# Mutations in a nanobody designed against a YbjN domain protein

The site on this YbjN domain-containing protein from Actinomycetota mixes acidic, basic and aromatic side chains, so a binder must accommodate both charges while covering nonpolar surface. All structures and changes in binding described here come from calculation, and none has been checked by experiment.

Target: MGDKRDRTVDPALDDAFRASRHALIAAHLEGPVAAEPWVQTVEYDATIPRWYVRFGCEGRDAATIYFDLHQRTLRHELYFMPDPPGHHDELYAFLLRCNHSLYGTRFSIGPDGDIYLVGRRLLTHLDVAELDRIIGVLYQAVERWFQPAVRIGFRRS

Starting nanobody: QVQLVESGGGLVQAGGSLRLSCAVSGRTSSVYAMGWFRQAPGKEREFVAGITWRDGRTYVADSAKGRFTISRDNAKNSVYLQMDSLKPEDTALYYCAASRSPDAVFTSEEMFAAYWGQGTQVTVSS

Numbering is sequential along each chain. Every mutation is in the binder, and each mutant is built on and compared with the incumbent, the best design so far.

Mutant 1. Phe112 to Ile, in CDR3, is predicted to be very harmful. The phenyl ring lies against target Tyr79, Pro82 and Phe146, whereas the mutant has no reliable pose. A smaller, branched side chain probably cannot fill this aromatic patch.

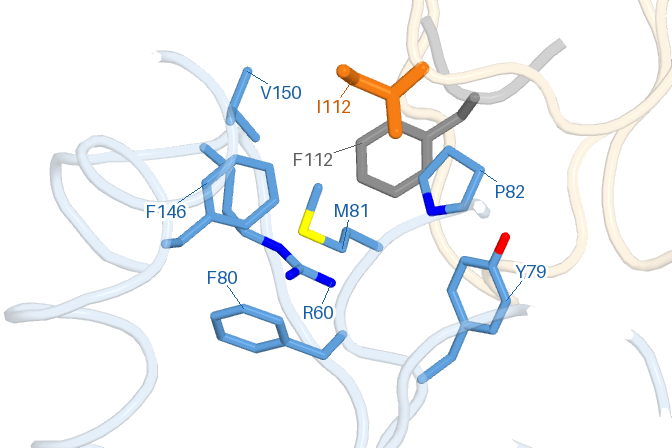
Phe112 to Ile, with the old side chain gray, the new one orange, and target residues including Tyr79, Pro82 and Phe146 blue. Here and below, any dashes link polar atoms that lie close in one sampled model; the text goes by what most predictions agree on, which may be fewer bonds.

Mutant 2. Ala113 to Tyr, in CDR3, is favored by the calculation and carried forward. Neither residue steadily touches the target, suggesting an indirect effect on the loop. Binder Phe106 gains contact with target Arg54, and binder Met111 with target Phe146, while binder Thr107 and Glu109 lose hydrogen bonds to target Asp61.

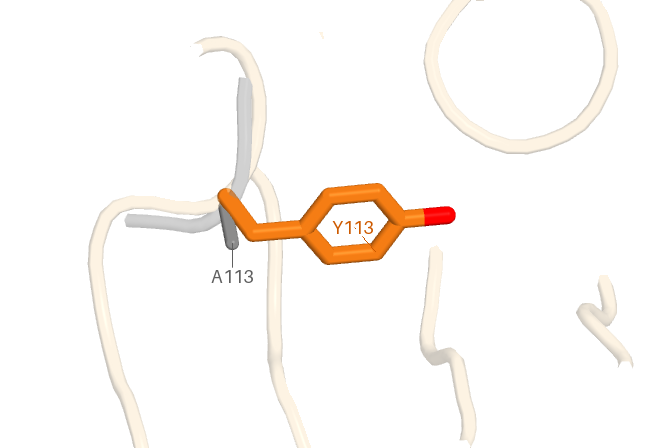
Ala113 to Tyr, with no target residue close enough to draw.

Mutant 3. Thr52 to Ser, in CDR2, is predicted to be harmful. Neither side chain holds a target contact, and binder Tyr32 gains packing against target Tyr66, so the contacts do not explain the loss.

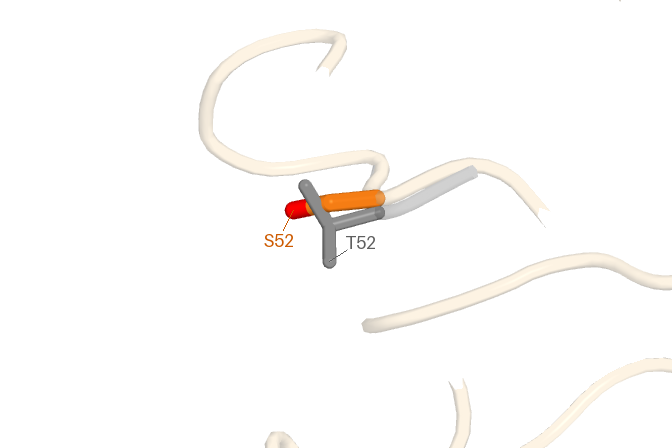
Thr52 to Ser, with no target residue nearby.

Mutant 4. Glu110 to Tyr, in CDR3, is disfavored by the calculation. The position has no stable target contact either way. Binder Arg54 loses its packing against target Tyr52, a possible indirect cost.

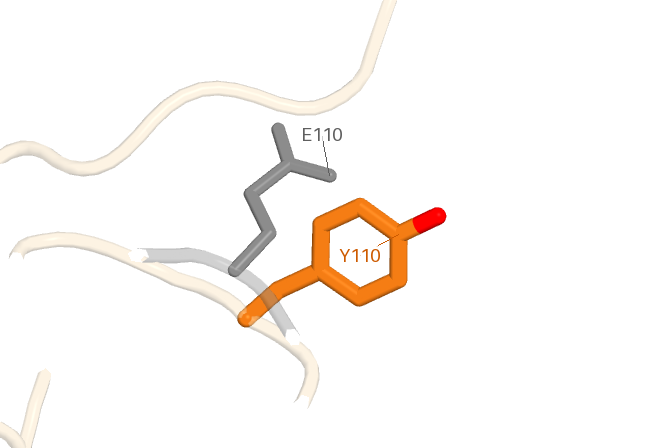
Glu110 to Tyr, with no target residue in range.

Mutant 5. Glu109 to Ile, in CDR3, is predicted to be harmless but no improvement, and the incumbent stays. Isoleucine adds contact with target Arg60, while binder Met111 leaves target Phe146 and binder Arg57 replaces binder Arg54 against target Tyr52. These changes may cancel.

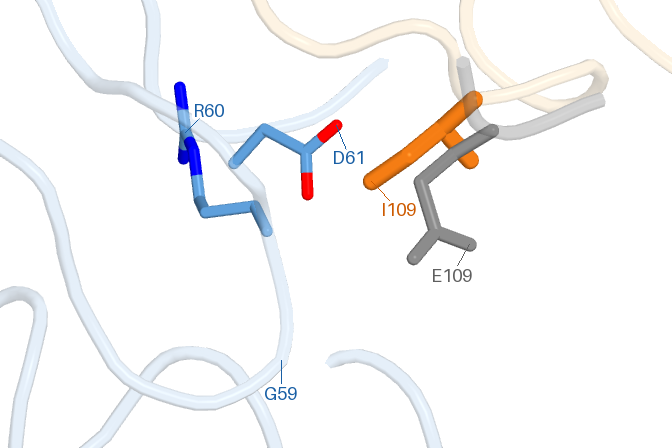
Glu109 to Ile beside target Gly59, Arg60 and Asp61.

Mutant 6. Phe106 to Asp, in CDR3, is strongly disfavored by the calculation. The ring rests against target Arg54, and the mutant cannot be placed with confidence. Although aspartate could pair with arginine, this spot appears to prefer a broad nonpolar face.

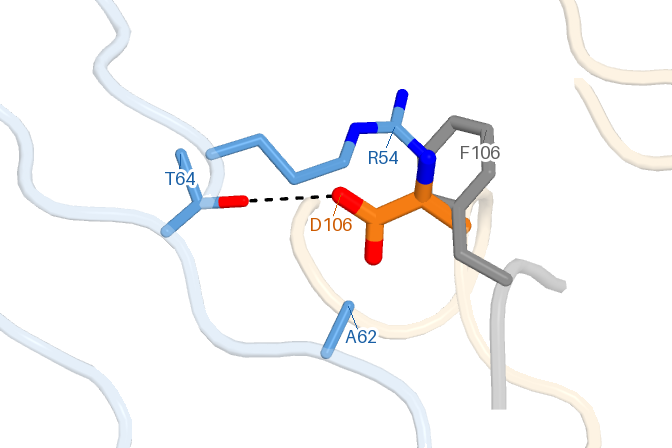
Phe106 to Asp beside target Arg54, Ala62 and Thr64.

Mutant 7. Ser101 to Thr with Asp103 to Gln, both in CDR3, is predicted to be very harmful. The serine touches target Tyr79, while the aspartate forms a salt bridge with target Arg60 and hydrogen bonds to the backbone and side chain of target Thr64. No dependable complex remains. Losing the charge is a plausible cause, but neither mutation is isolated.

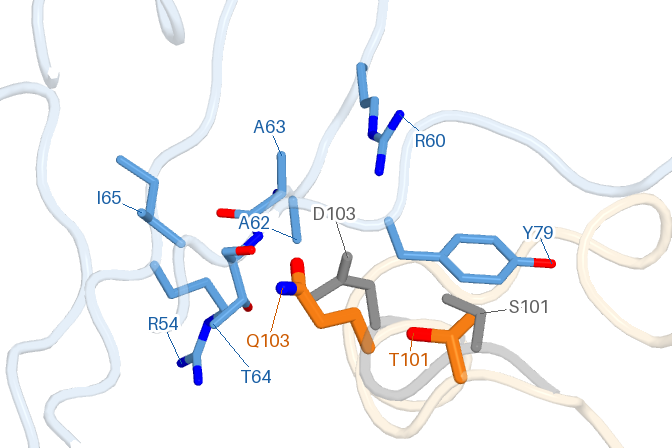
Ser101 to Thr and Asp103 to Gln, laid onto the earlier pose, near target Arg60, Thr64 and Tyr79.

Mutant 8. Arg57 to Ile in CDR2 and Thr107 to Ile in CDR3 are together predicted to be helpful, and both are kept. Position 57 gives up a salt bridge with target Glu43 but no longer holds a positive charge near target Arg54. Position 107 shifts its packing from target Ala62 to Arg60. Reduced repulsion, better nonpolar contact or both may account for the gain.

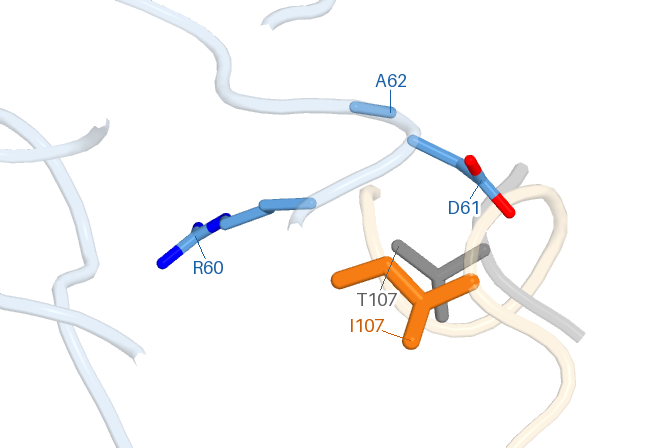
Thr107 to Ile beside target Arg60, Asp61 and Ala62.

Mutant 9. Arg100 to Leu, Phe106 to Trp and Phe112 to Val, all in CDR3, are heavily disfavored by the calculation. The combination removes salt bridges to target Asp112 and Asp114, enlarges the ring against target Arg54 and Ala62, and shrinks the side chain in the aromatic patch. Any of these could explain why the pose becomes uncertain.

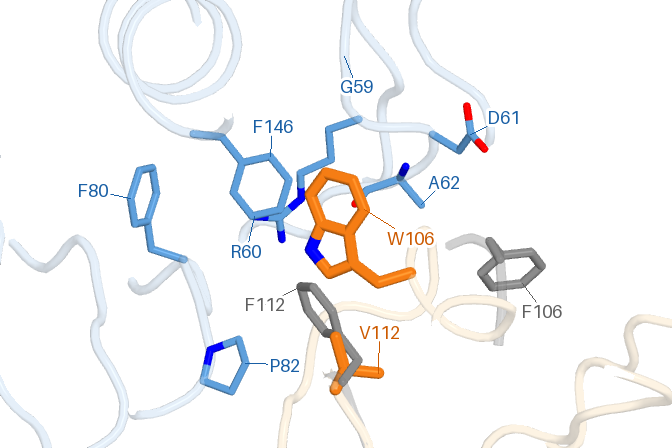
Phe106 to Trp and Phe112 to Val, laid onto the earlier pose, near target Ala62, Pro82 and Phe146.

Mutant 10. Thr52 to Ser and Arg54 to Ile in CDR2, with Glu110 to Tyr in CDR3, are favored by the calculation and form the new incumbent. Binder Ile54 keeps the packing against target Tyr52 without arginine's hydrogen bond. Binder Ser52 only grazes target Arg54, and binder Tyr110 has no steady contact. Meanwhile, binder Tyr32 gains a hydrogen bond to target Arg50 and packing against target Tyr52 and Tyr66, which may explain the improvement. The mutations at 52 and 110 are each disfavored alone on an earlier incumbent, so Ile54 or the changed context could be responsible.

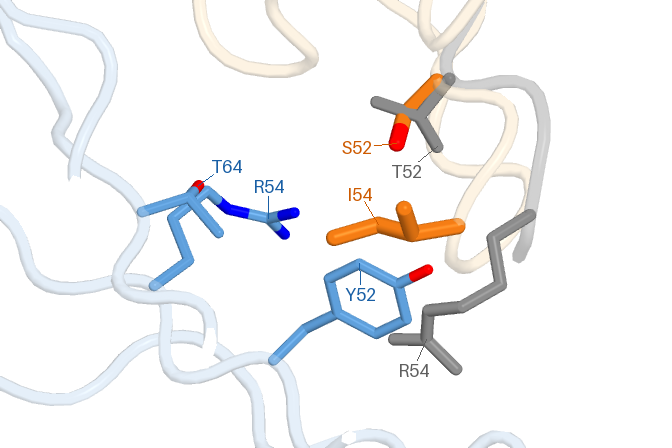
Arg54 to Ile and Thr52 to Ser, with the old binder laid onto the new pose, near target Tyr52, Arg54 and Thr64.

Mutant 11. Arg100 to Leu, now alone, is predicted to be harmful. Leucine touches target Tyr79 and Asp112 but cannot form arginine's salt bridges to target Asp112 and Asp114. Added packing apparently does not replace charge pairing at this acidic patch.

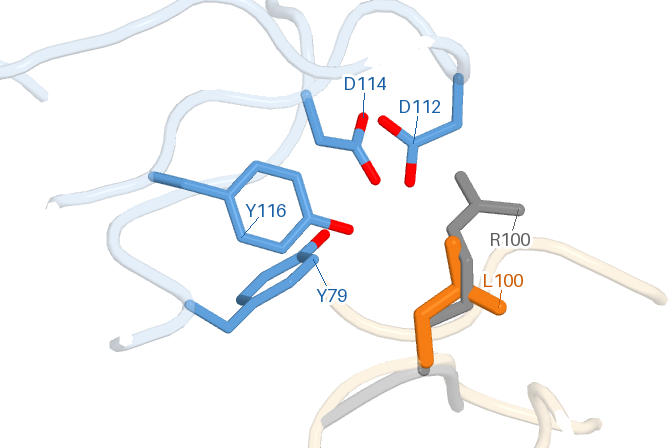
Arg100 to Leu beside target Tyr79, Asp112 and Asp114.

Mutant 12. Asp55 to His in CDR2 with Asp103 to Ser in CDR3 is strongly disfavored by the calculation. The first removes a like charge near target Glu43, but also a salt bridge with target Arg54. The second removes the carboxylate that engages target Arg60 and Thr64. No convincing pose emerges, and either loss may contribute.

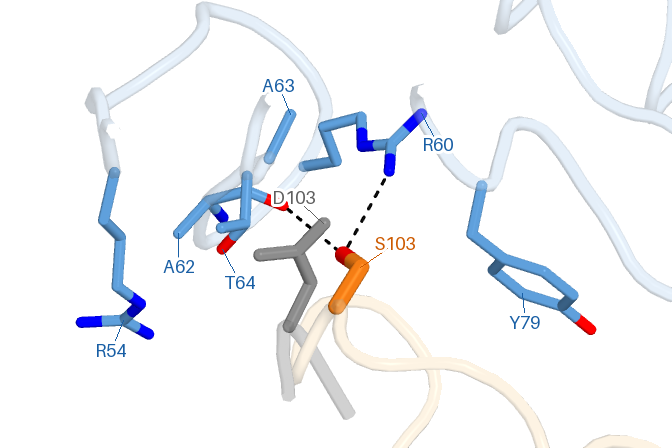
Asp103 to Ser beside target Arg60 and Thr64.

Mutant 13. Phe112 to Ile, repeated on the current incumbent, is again predicted to be very harmful. This time a pose is obtained, in which isoleucine retains target Tyr79 but loses Pro82 and Phe146. This supports the inference that the ring is needed to span the patch.

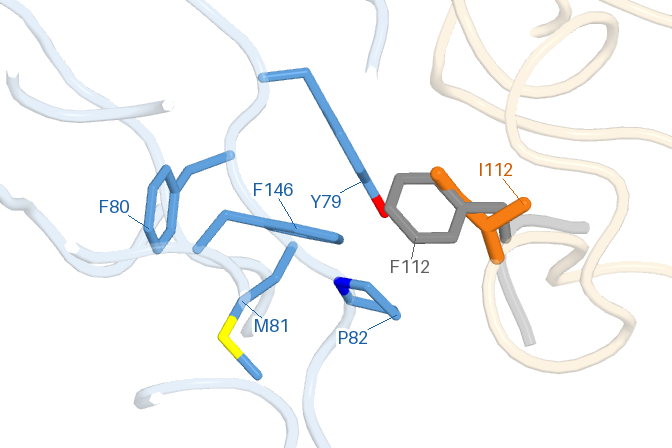
Phe112 to Ile beside target Tyr79, Pro82 and Phe146.

Mutant 14. Ser101 to Ala, in CDR3, is disfavored by the calculation. Both residues lie against target Tyr79, and binder Phe112 even gains contact with target Met81. The hydroxyl may matter, but the contacts do not show why.

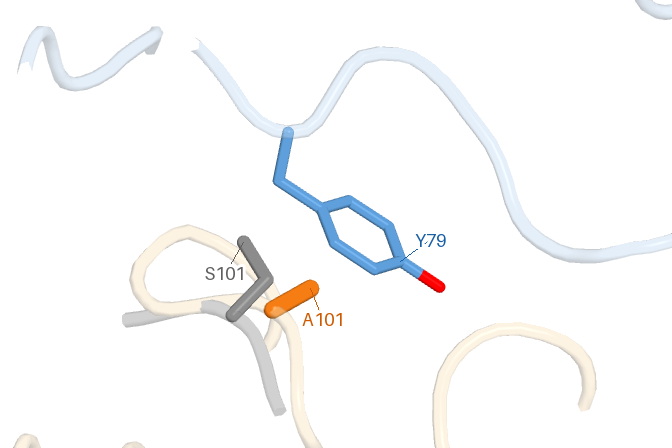
Ser101 to Ala beside target Tyr79.

Mutant 15. Asp103 to Tyr with Ile107 to Met, both in CDR3, is predicted to be very harmful. Both original residues contact target Arg60, and their replacement leaves the binding geometry unresolved. A bulky neutral ring probably fits the aspartate's polar site poorly, although methionine may share the blame.

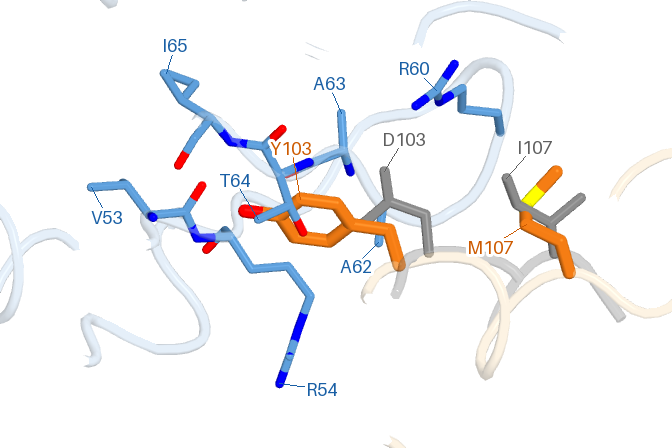
Asp103 to Tyr and Ile107 to Met, laid onto the earlier pose, near target Arg60, Ala62 and Thr64.

Mutant 16. Tyr32 to Leu, in CDR1, is predicted to be harmful. Leucine keeps contact with target Tyr66 but loses target Tyr52 and the hydrogen bond to target Arg50. Tyrosine seems to suit this spot by supplying both a ring and a hydroxyl.

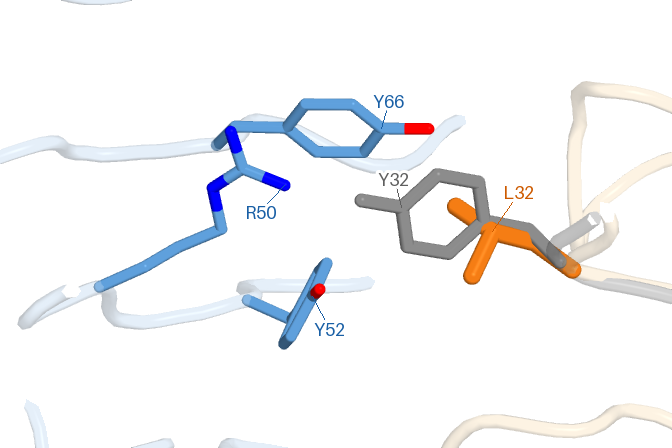
Tyr32 to Leu beside target Arg50, Tyr52 and Tyr66.

Mutant 17. Asp103 to Glu, Ile107 to Trp and Phe112 to Leu, all in CDR3, are sharply disfavored by the calculation. The acid at target Arg60 and Thr64 lengthens, the side chain against target Arg60 grows, and the aromatic patch loses its partner ring. No trustworthy pose results. The effects cannot be separated, but preserving charge and hydrophobicity appears insufficient.

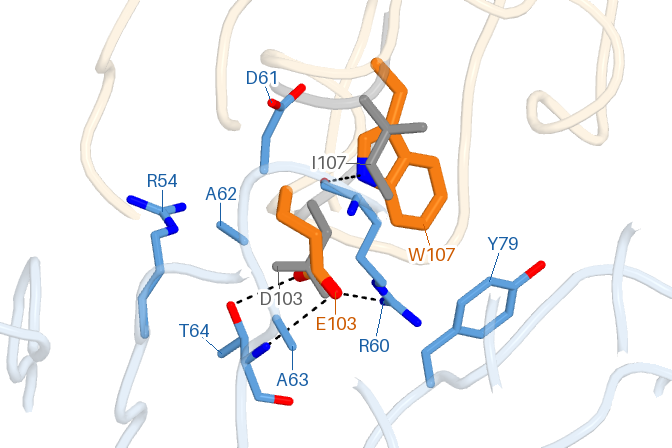
Asp103 to Glu and Ile107 to Trp near target Arg60, Asp61 and Thr64.

The best design is mutant 10, which the calculation strongly favors over the start and models with a confident interface. It carries Thr52 to Ser, Arg54 to Ile, Arg57 to Ile, Thr107 to Ile, Glu110 to Tyr and Ala113 to Tyr.

Final nanobody: QVQLVESGGGLVQAGGSLRLSCAVSGRTSSVYAMGWFRQAPGKEREFVAGISWIDGITYVADSAKGRFTISRDNAKNSVYLQMDSLKPEDTALYYCAASRSPDAVFISEYMFYAYWGQGTQVTVSS

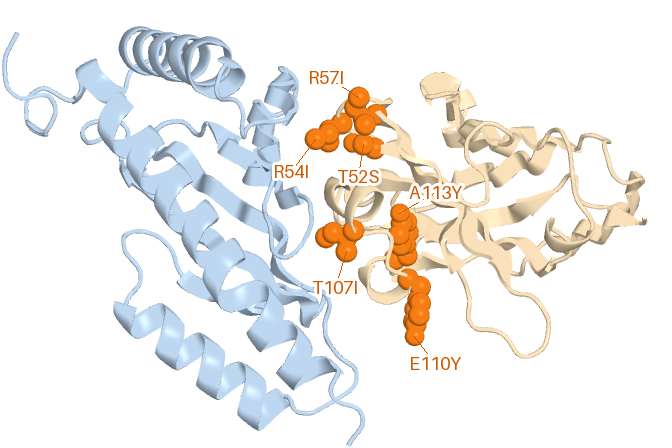
The final complex, with the target pale blue, the binder pale orange and side chains that differ from the start as orange spheres.

The predictions favor an interface carried mainly by CDR3. They call for phenylalanine at binder position 112 across target Tyr79, Pro82 and Phe146, and another at binder position 106 against target Arg54. They prefer binder Arg100 opposite target Asp112 and Asp114, binder Ser101 beside target Tyr79, and, in CDR1, binder Tyr32 at target Arg50, Tyr52 and Tyr66. Binder Asp103 appears to anchor the loop at target Arg60 and Thr64: every mutant replacing it fares far worse, though none changes it alone.

Around this core, the predictions favor tyrosine at binder position 113 and, within the combinations tried, isoleucine at 54, 57 and 107. They argue against exchanging the contacting rings for aliphatic or acidic side chains, and against giving up the CDR3 salt bridges for extra nonpolar surface.